Researcher: The target is a tetratricopeptide repeat protein from Streptomyces.

Target sequence: MPLAERALRIDEAAYGPDDPYVSFDLVALATVHADLGDYATAVPLIARALRIREAHYPPDHLYIGYALLFKAQALHALNDPSAGEPARRGADILHRQLGRTHPKTEDAFALADRLRG

Starting nanobody, numbered sequentially along the chain: QVQLQQSGGGLVQAGGSLRLSCAASGRTLIDFAVGWFRQAPGKEREFVGGITPIGGTTTYADSVRGRFTISRDDAKATVYLQMNSLKPEDTAVYYCATSYSARRVAREEDYYIWGQGTQVTVSS

Backbone model:
Amino acid sequence: MPLAERALRIDEAAYGPDDPYVSFDLVALATVHADLGDYATAVPLIARALRIREAHYPPDHLYIGYALLFKAQALHALNDPSAGEPARRGADILHRQLGRTHPKTEDAFALADRLRG
Amino acid sequence: QVQLQQSGGGLVQAGGSLRLSCAASGRTLIDFAVGWFRQAPGKEREFVGGITPIGGTTTYADSVRGRFTISRDDAKATVYLQMNSLKPEDTAVYYCATSYSARRVAREEDYYIWGQGTQVTVSS
């Protein structure tokens, strides 16, 4: 935890709070919180990473797709019914980028189907 | 929990080549900087090289620069270490790992998920 927070602070100081590298440090920190079962802290970190990525990448980029799926999983762990929208959008992105039969696309659609909302 | 699946490696004669692979189970490596480390018998683990998520910027230890190449395939969620012009001194167990930092790839203390290691043996 402290190493992940320090990595974020260093990159924020070096590049600014909205730099694309900061979005990867945010995902790493969110992953640590999620591994500890702290999804309530993970969700806002993932949301901030998504805002940065949406400002820097096309809306169908895999960086956005995978972050949406991570957000959906975290919201689902919190029993938050808003999990369905990011799951559907993430699955659509993976479908466009990787194709229908790619294992990650199939996993994403399975998640979206479980979270229908 | 995510595990890193390593493959490749083995025995090769000096001057030969090998390609190591590193893939995450249960998640993609697309979001992460990945580092390669090695540990020779009787020595401490050392940094070999690393690759960032943005732009695929690579960094190498001086001992392997020009001979080893790291690449990533984001569609396959896999990172590769291509080892050319291998020397007996390259004999080691090679590890891939993911970093807390998207940029600082050479600091072993920033790595938190580690593969189990792959033996590379280079004979004279």

Modeller: All structures and outcomes here are computed predictions, and none has been confirmed by experiment.

Researcher: The first round changes the binder's alanine 102 to glycine, in CDR3. The alanine rests against target Tyr21, and its backbone hydrogen-bonds to target Asp25. What happens?

Modeller: The score is essentially unchanged, so the starting design remains the reference. Glycine gives up the Tyr21 contact but keeps the bond to Asp25, which suggests the backbone matters more here than the methyl group.

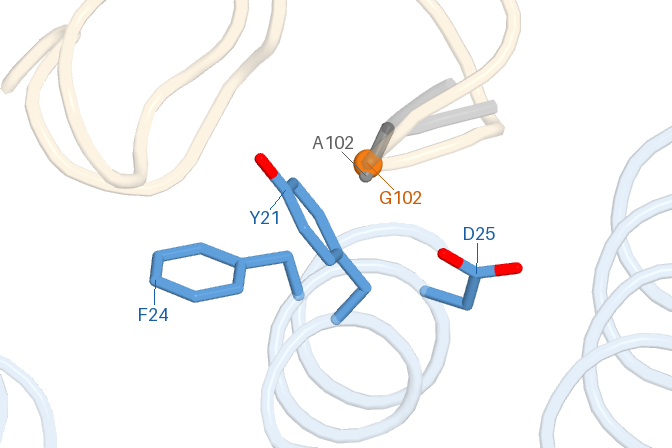
Alanine 102 to glycine near target Tyr21, Phe24 and Asp25, with the old side chain in gray, the new in orange and target residues in blue. Here and below, any dashes link polar atoms that lie close in one sampled model; the description keeps to bonds found in a majority of the models.

Researcher: Next come threonine 28 to valine, proline 53 to tyrosine, serine 101 to histidine and arginine 103 to phenylalanine. On the target, Thr28 contacts Tyr66, while Pro53 lies on Phe24 and makes a backbone hydrogen bond to Tyr63. Ser101 grazes Ala7, Asp11 and Asp25. Arg103 lies against Tyr15 and Tyr21, hydrogen-bonding to the former.

Modeller: That is a large predicted loss. The variant cannot be placed reliably on the target, so there are no new contacts to read, and no single edit can be blamed.

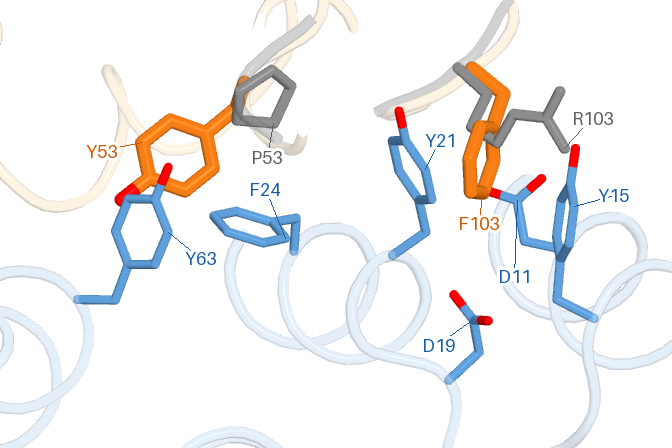
Proline 53 to tyrosine and arginine 103 to phenylalanine, overlaid on the earlier pose near target Tyr15, Tyr21, Phe24 and Tyr63.

Researcher: What about isoleucine 30 to threonine, serine 101 to asparagine, alanine 102 to methionine and arginine 104 to tyrosine? Ile30, in CDR1, nestles against target Leu62, Tyr63 and Tyr66. Ser101 and Ala102 sit by target Asp25, and Arg104 is near a like charge, target Arg6.

Modeller: This is expected to be a much weaker binder, and its position on the target is uncertain. Less hydrophobic surface at 30 or crowding in CDR3 could contribute, but the round cannot separate them.

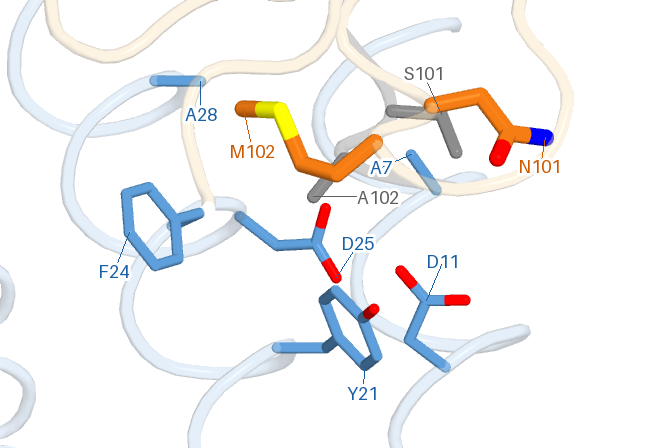
Alanine 102 to methionine and serine 101 to asparagine near target Asp11, Tyr21 and Asp25.

Researcher: Take arginine 103 to lysine alone, replacing the side chain that lies along target Tyr15 and Tyr21.

Modeller: It comes out about level, and the reference stays. Lysine touches both tyrosines without the hydrogen bond to Tyr15. That bond looks dispensable when a long, positively charged side chain remains.

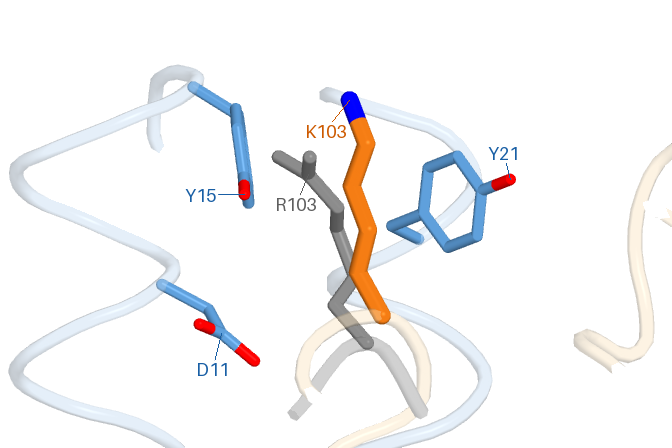
Arginine 103 to lysine beside target Asp11, Tyr15 and Tyr21.

Researcher: In CDR1, Asp31 touches target Val27 and forms a salt bridge with target Arg53. How does aspartate 31 to asparagine fare?

Modeller: It is inferior by the score. Asparagine keeps the Val27 contact, touches target Phe24, and hydrogen-bonds to Arg53 and the Phe24 backbone. Binder Arg103 also gains a salt bridge with target Asp19. These additions apparently fail to make up for the lost charge pairing with Arg53.

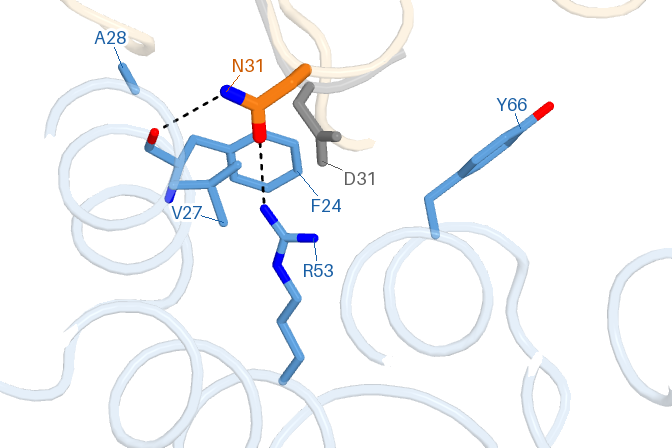
Aspartate 31 to asparagine among target Phe24, Val27 and Arg53.

Researcher: And aspartate 31 to arginine, at that same position facing target Val27 and Arg53?

Modeller: The predicted loss is large, and no dependable binding arrangement emerges. A bulky positive side chain would face the target's own arginine, so repulsion and crowding are plausible causes.

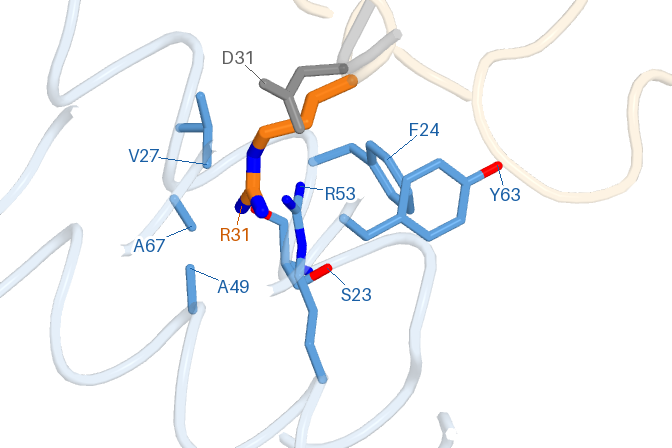
Aspartate 31 to arginine, overlaid on the earlier pose near target Phe24, Val27 and Arg53.

Researcher: Another round combines isoleucine 30 to glutamate, proline 53 to glycine, isoleucine 54 to phenylalanine and serine 101 to asparagine. Ile54, in CDR2, covers target Pro20, Tyr21 and Phe24, with a backbone hydrogen bond to Tyr21. Ile30 and Pro53 both meet target Tyr63, and Ser101 skims target Asp25.

Modeller: The combination is far inferior by the score, with no trustworthy placement. It puts a charge against a hydrophobic patch and removes proline's rigidity, either of which might hurt, but neither is isolated.

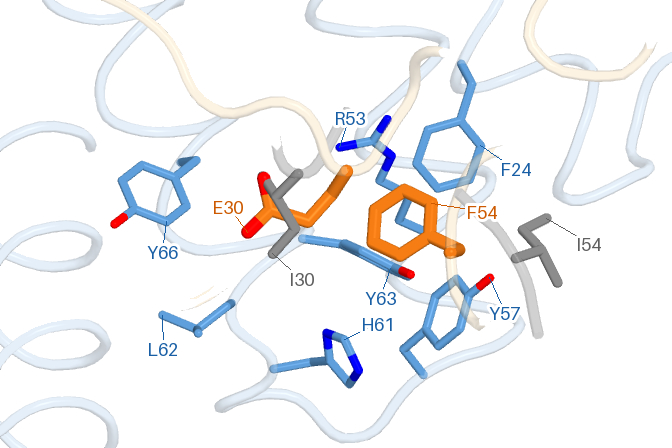
Isoleucine 54 to phenylalanine and isoleucine 30 to glutamate, overlaid on the earlier pose near target Phe24, Tyr57, Leu62, Tyr63 and Tyr66.

Researcher: Back in CDR3, what does arginine 103 to tyrosine do to the contact with target Tyr15 and Tyr21?

Modeller: It brings a large predicted loss. The new ring touches Tyr15, but the hydrogen bond and the Tyr21 contact are gone, although binder Asp31 now reaches target Phe24. Since lysine is tolerated, this position probably needs positive charge or flexibility, which would suit the nearby target Asp11 and Asp19.

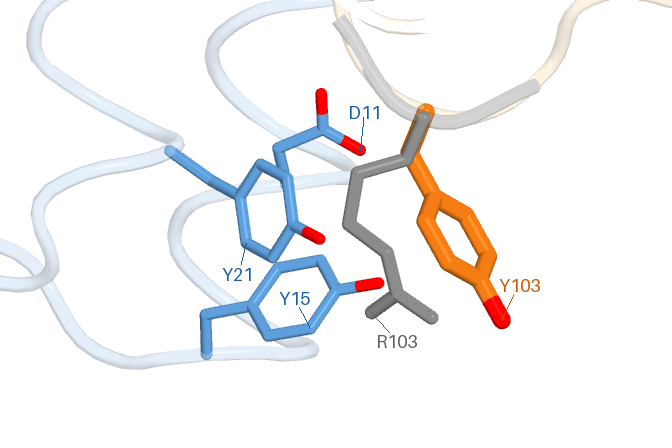
Arginine 103 to tyrosine beside target Asp11, Tyr15 and Tyr21.

Researcher: Consider arginine 27 to leucine, phenylalanine 32 to tyrosine, glutamate 109 to proline and tyrosine 112 to proline. In CDR1, Arg27 contacts target Thr31 and Phe32 contacts target Ala28. In CDR3, Glu109 brushes target Leu3, and Tyr112 brushes target Ala28 and Thr31.

Modeller: Much weaker binding is predicted, and the complex is too uncertain to interpret. The prolines could distort CDR3, though the CDR1 edits may also be responsible.

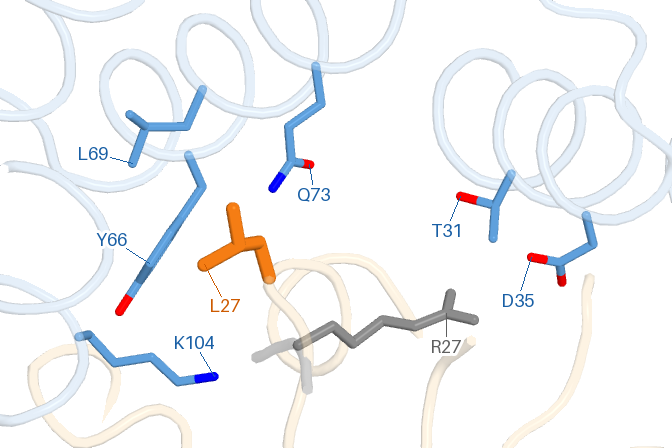
Arginine 27 to leucine near target Thr31, Asp35, Tyr66 and Lys104.

Researcher: Now serine 101 to glycine by itself. The serine makes only glancing contact with target Ala7, Asp11 and Asp25.

Modeller: The variant is far inferior by the score. Glycine still skims Ala7 and Asp25, and binder Arg103 gains a salt bridge with Asp11, but binder Ala102 loses its backbone bond to Asp25. Serine may help hold the loop in shape, a role its light contacts would not reveal.

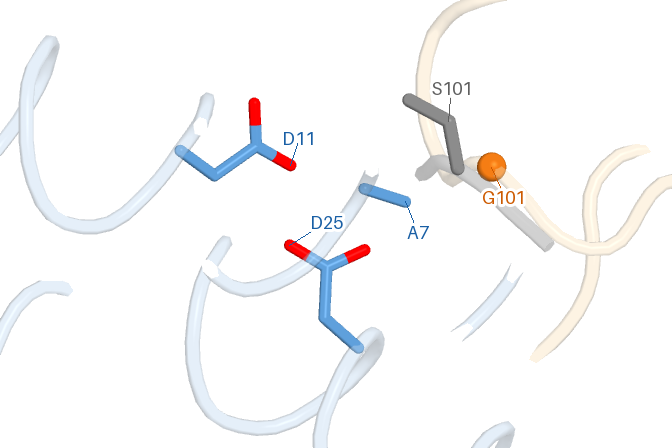
Serine 101 to glycine near target Ala7, Asp11 and Asp25.

Researcher: What of arginine 103 to phenylalanine on its own, again replacing the arginine against target Tyr15 and Tyr21?

Modeller: It is expected to be a far weaker binder. The ring touches both tyrosines and target Asp11, and binder Asp31 picks up target Phe24. However, the hydrogen bond to Tyr15 goes, as does binder Ala102's backbone bond to target Asp25. As with tyrosine, a rigid, uncharged ring seems ill-suited to this acidic neighborhood.

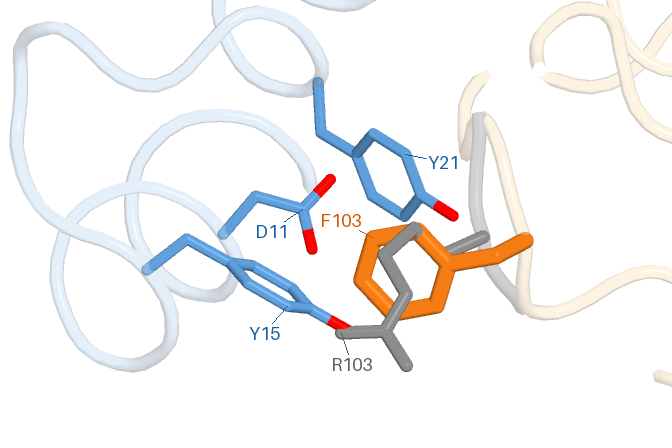
Arginine 103 to phenylalanine beside target Asp11, Tyr15 and Tyr21.

Researcher: The next set is threonine 28 to tyrosine, proline 53 to alanine, glutamate 109 to serine and tyrosine 112 to phenylalanine. On the target, Thr28 meets Tyr66, and Pro53 meets Phe24 and Tyr63. Glu109 lightly touches Leu3, as Tyr112 does Ala28 and Thr31.

Modeller: Together they give a large predicted loss, with no clear docking position. Every set that replaces Pro53 has fared badly, but other edits always accompany it, so its importance is only a suspicion.

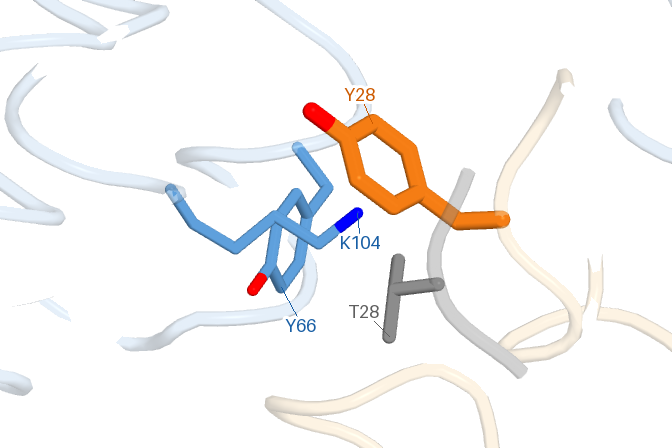
Threonine 28 to tyrosine near target Tyr66 and Lys104.

Researcher: Arginine 27 to glycine removes the side chain that leans on target Thr31. Does that register?

Modeller: The score hardly moves, and the reference is unchanged. Glycine loses Thr31 and makes a backbone hydrogen bond to target Lys104. Either the arginine contributes little or the new bond compensates.

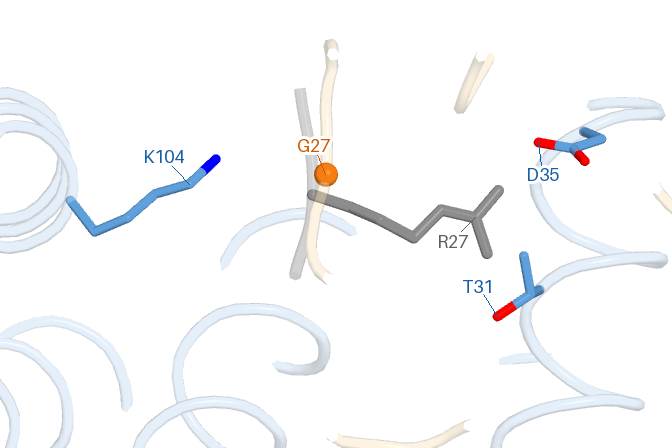
Arginine 27 to glycine near target Thr31, Asp35 and Lys104.

Researcher: How about aspartate 31 to valine, where the aspartate touches target Val27 and pairs with target Arg53?

Modeller: Predicted binding is far weaker, and the nanobody has no settled placement. Valine offers Arg53 neither a charge nor a hydrogen bond. With neutral asparagine also inferior and arginine far inferior, the negative charge appears to be what counts.

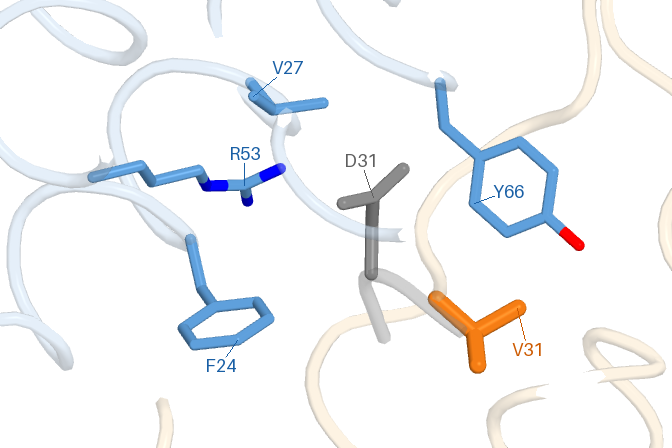
Aspartate 31 to valine among target Phe24, Val27 and Arg53.

Researcher: In CDR3, Tyr100 sits against target Leu3, Ala4 and Val32. What follows from tyrosine 100 to leucine?

Modeller: This is expected to be a stronger binder, and it becomes the reference. Leucine keeps Leu3 and Ala4 and lets go of Val32, while binder Tyr112 now contacts target Asp35 and hydrogen-bonds to it. A smaller aliphatic side chain may fit this nonpolar helical surface better and leave Tyr112 room to settle.

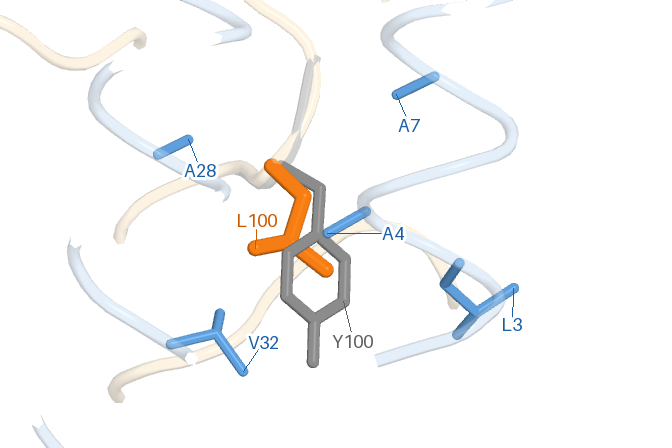
Tyrosine 100 to leucine near target Leu3, Ala4, Ala28 and Val32.

Researcher: With Leu100 in place, alanine 102 to glycine comes up again. The alanine still touches target Tyr21 and bonds through its backbone to target Asp25.

Modeller: This time it is a predicted gain, and the reference now carries both edits. Glycine keeps the Asp25 bond without the Tyr21 contact, and binder Arg104 gains a salt bridge with target Asp11. Binder Phe32 loses target Thr31, and binder Arg103 loses its hydrogen bond to target Tyr15. Glycine may let the loop adjust toward Asp11. The same edit was neutral beside Tyr100, so its value seems to depend on its surroundings.

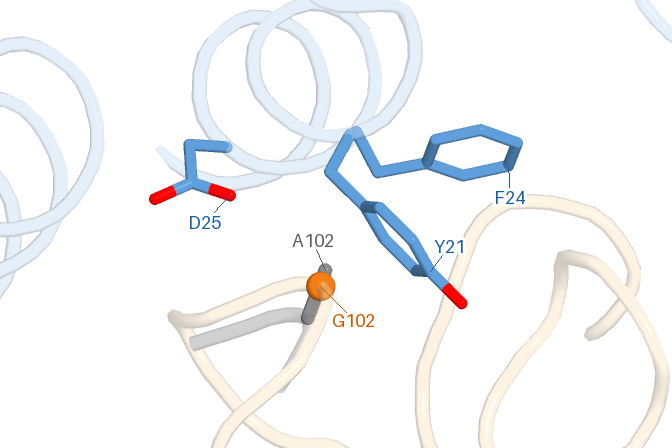
Alanine 102 to glycine near target Tyr21, Phe24 and Asp25.

Researcher: Then isoleucine 54 to methionine. The isoleucine covers target Pro20, Tyr21 and Phe24, and its backbone bonds to Tyr21.

Modeller: It scores about the same and is not kept. Methionine covers the same residues and extends to target Tyr57, while binder Phe32 regains target Thr31 and binder Pro53 touches Tyr21. But the backbone bonds from 54 to Tyr21 and from Pro53 to target Tyr63 disappear, perhaps canceling the wider coverage.

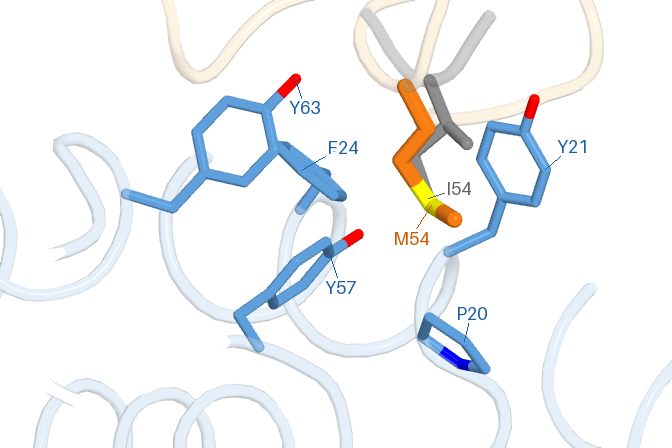
Isoleucine 54 to methionine among target Pro20, Tyr21, Phe24 and Tyr57.

Researcher: What if isoleucine 54 to methionine comes with threonine 57 to isoleucine, arginine 107 to leucine and tyrosine 112 to phenylalanine? Ile54 has those same contacts, and binder Thr57 has no consistent partner. Arg107 lies near target Arg6, and Tyr112 touches target Val32 and Asp35, hydrogen-bonding to the latter.

Modeller: The set is superior by the score and becomes the reference. Met54 reaches target Tyr57 while keeping the isoleucine's contacts, including the backbone bond. Ile57 grazes target Tyr21, Leu107 has no regular contact, and Phe112 lies on target Ala28 and Val32. Binder Phe32 regains target Thr31, and binder Arg27 loses a salt bridge with target Asp35. Relief of repulsion near Arg6 and better nonpolar contact may both help. Methionine alone was neutral, and no single edit can take the credit.

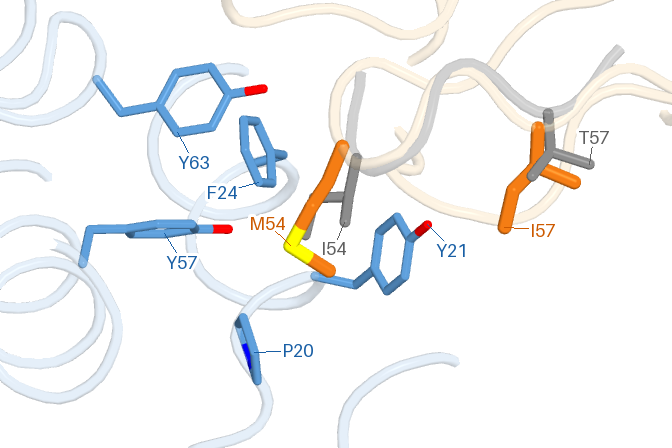
Isoleucine 54 to methionine and threonine 57 to isoleucine near target Pro20, Tyr21, Phe24 and Tyr57.

Researcher: Which design is best overall?

Modeller: That last one, carrying Met54, Ile57, Leu100, Gly102, Leu107 and Phe112. It is expected to be a much stronger binder than the starting design, and its interface is predicted with confidence.

Final sequence: QVQLQQSGGGLVQAGGSLRLSCAASGRTLIDFAVGWFRQAPGKEREFVGGITPMGGITTYADSVRGRFTISRDDAKATVYLQMNSLKPEDTAVYYCATSLSGRRVALEEDYFIWGQGTQVTVSS

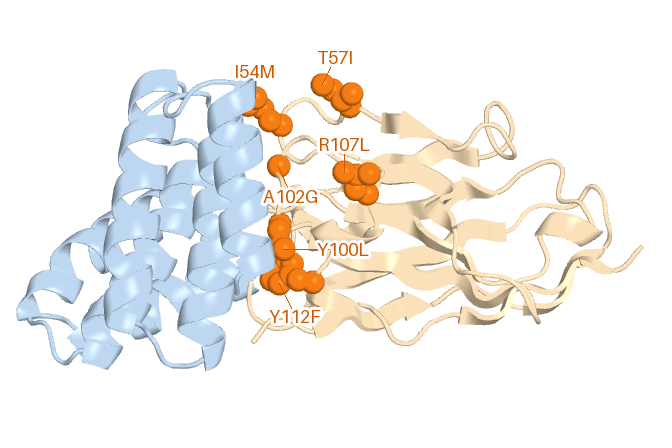
The final complex, with the target in pale blue, the binder in pale orange and side chains that differ from the start as orange spheres.

Researcher: So what does this target want from a binder?

Modeller: In CDR1, the predictions favor aspartate at 31, paired with target Arg53. Beside it, the hydrophobic Ile30 covers target Leu62, Tyr63 and Tyr66, and Phe32 rests on target Ala28 and Thr31. In CDR2, Pro53 and an isoleucine or methionine at 54 cover the surface around target Tyr21 and Phe24. Positions 30, 32 and 53 were never changed alone, so their roles are inferred mainly from contacts.

In CDR3, the predictions favor leucine at 100 against target Leu3 and Ala4, followed by serine at 101 and glycine at 102, whose backbone bonds to target Asp25. Position 103 suits arginine or lysine along target Tyr15 and Tyr21. In the final model, Ser101 hydrogen-bonds to target Asp11 and Arg104 forms a salt bridge with it. Leu107 and Phe112 are supported only as part of their set.

The predictions argue against removing or reversing the charge at 31, placing an aromatic ring at 103 or putting glycine at 101, even when the substitution creates new contacts elsewhere.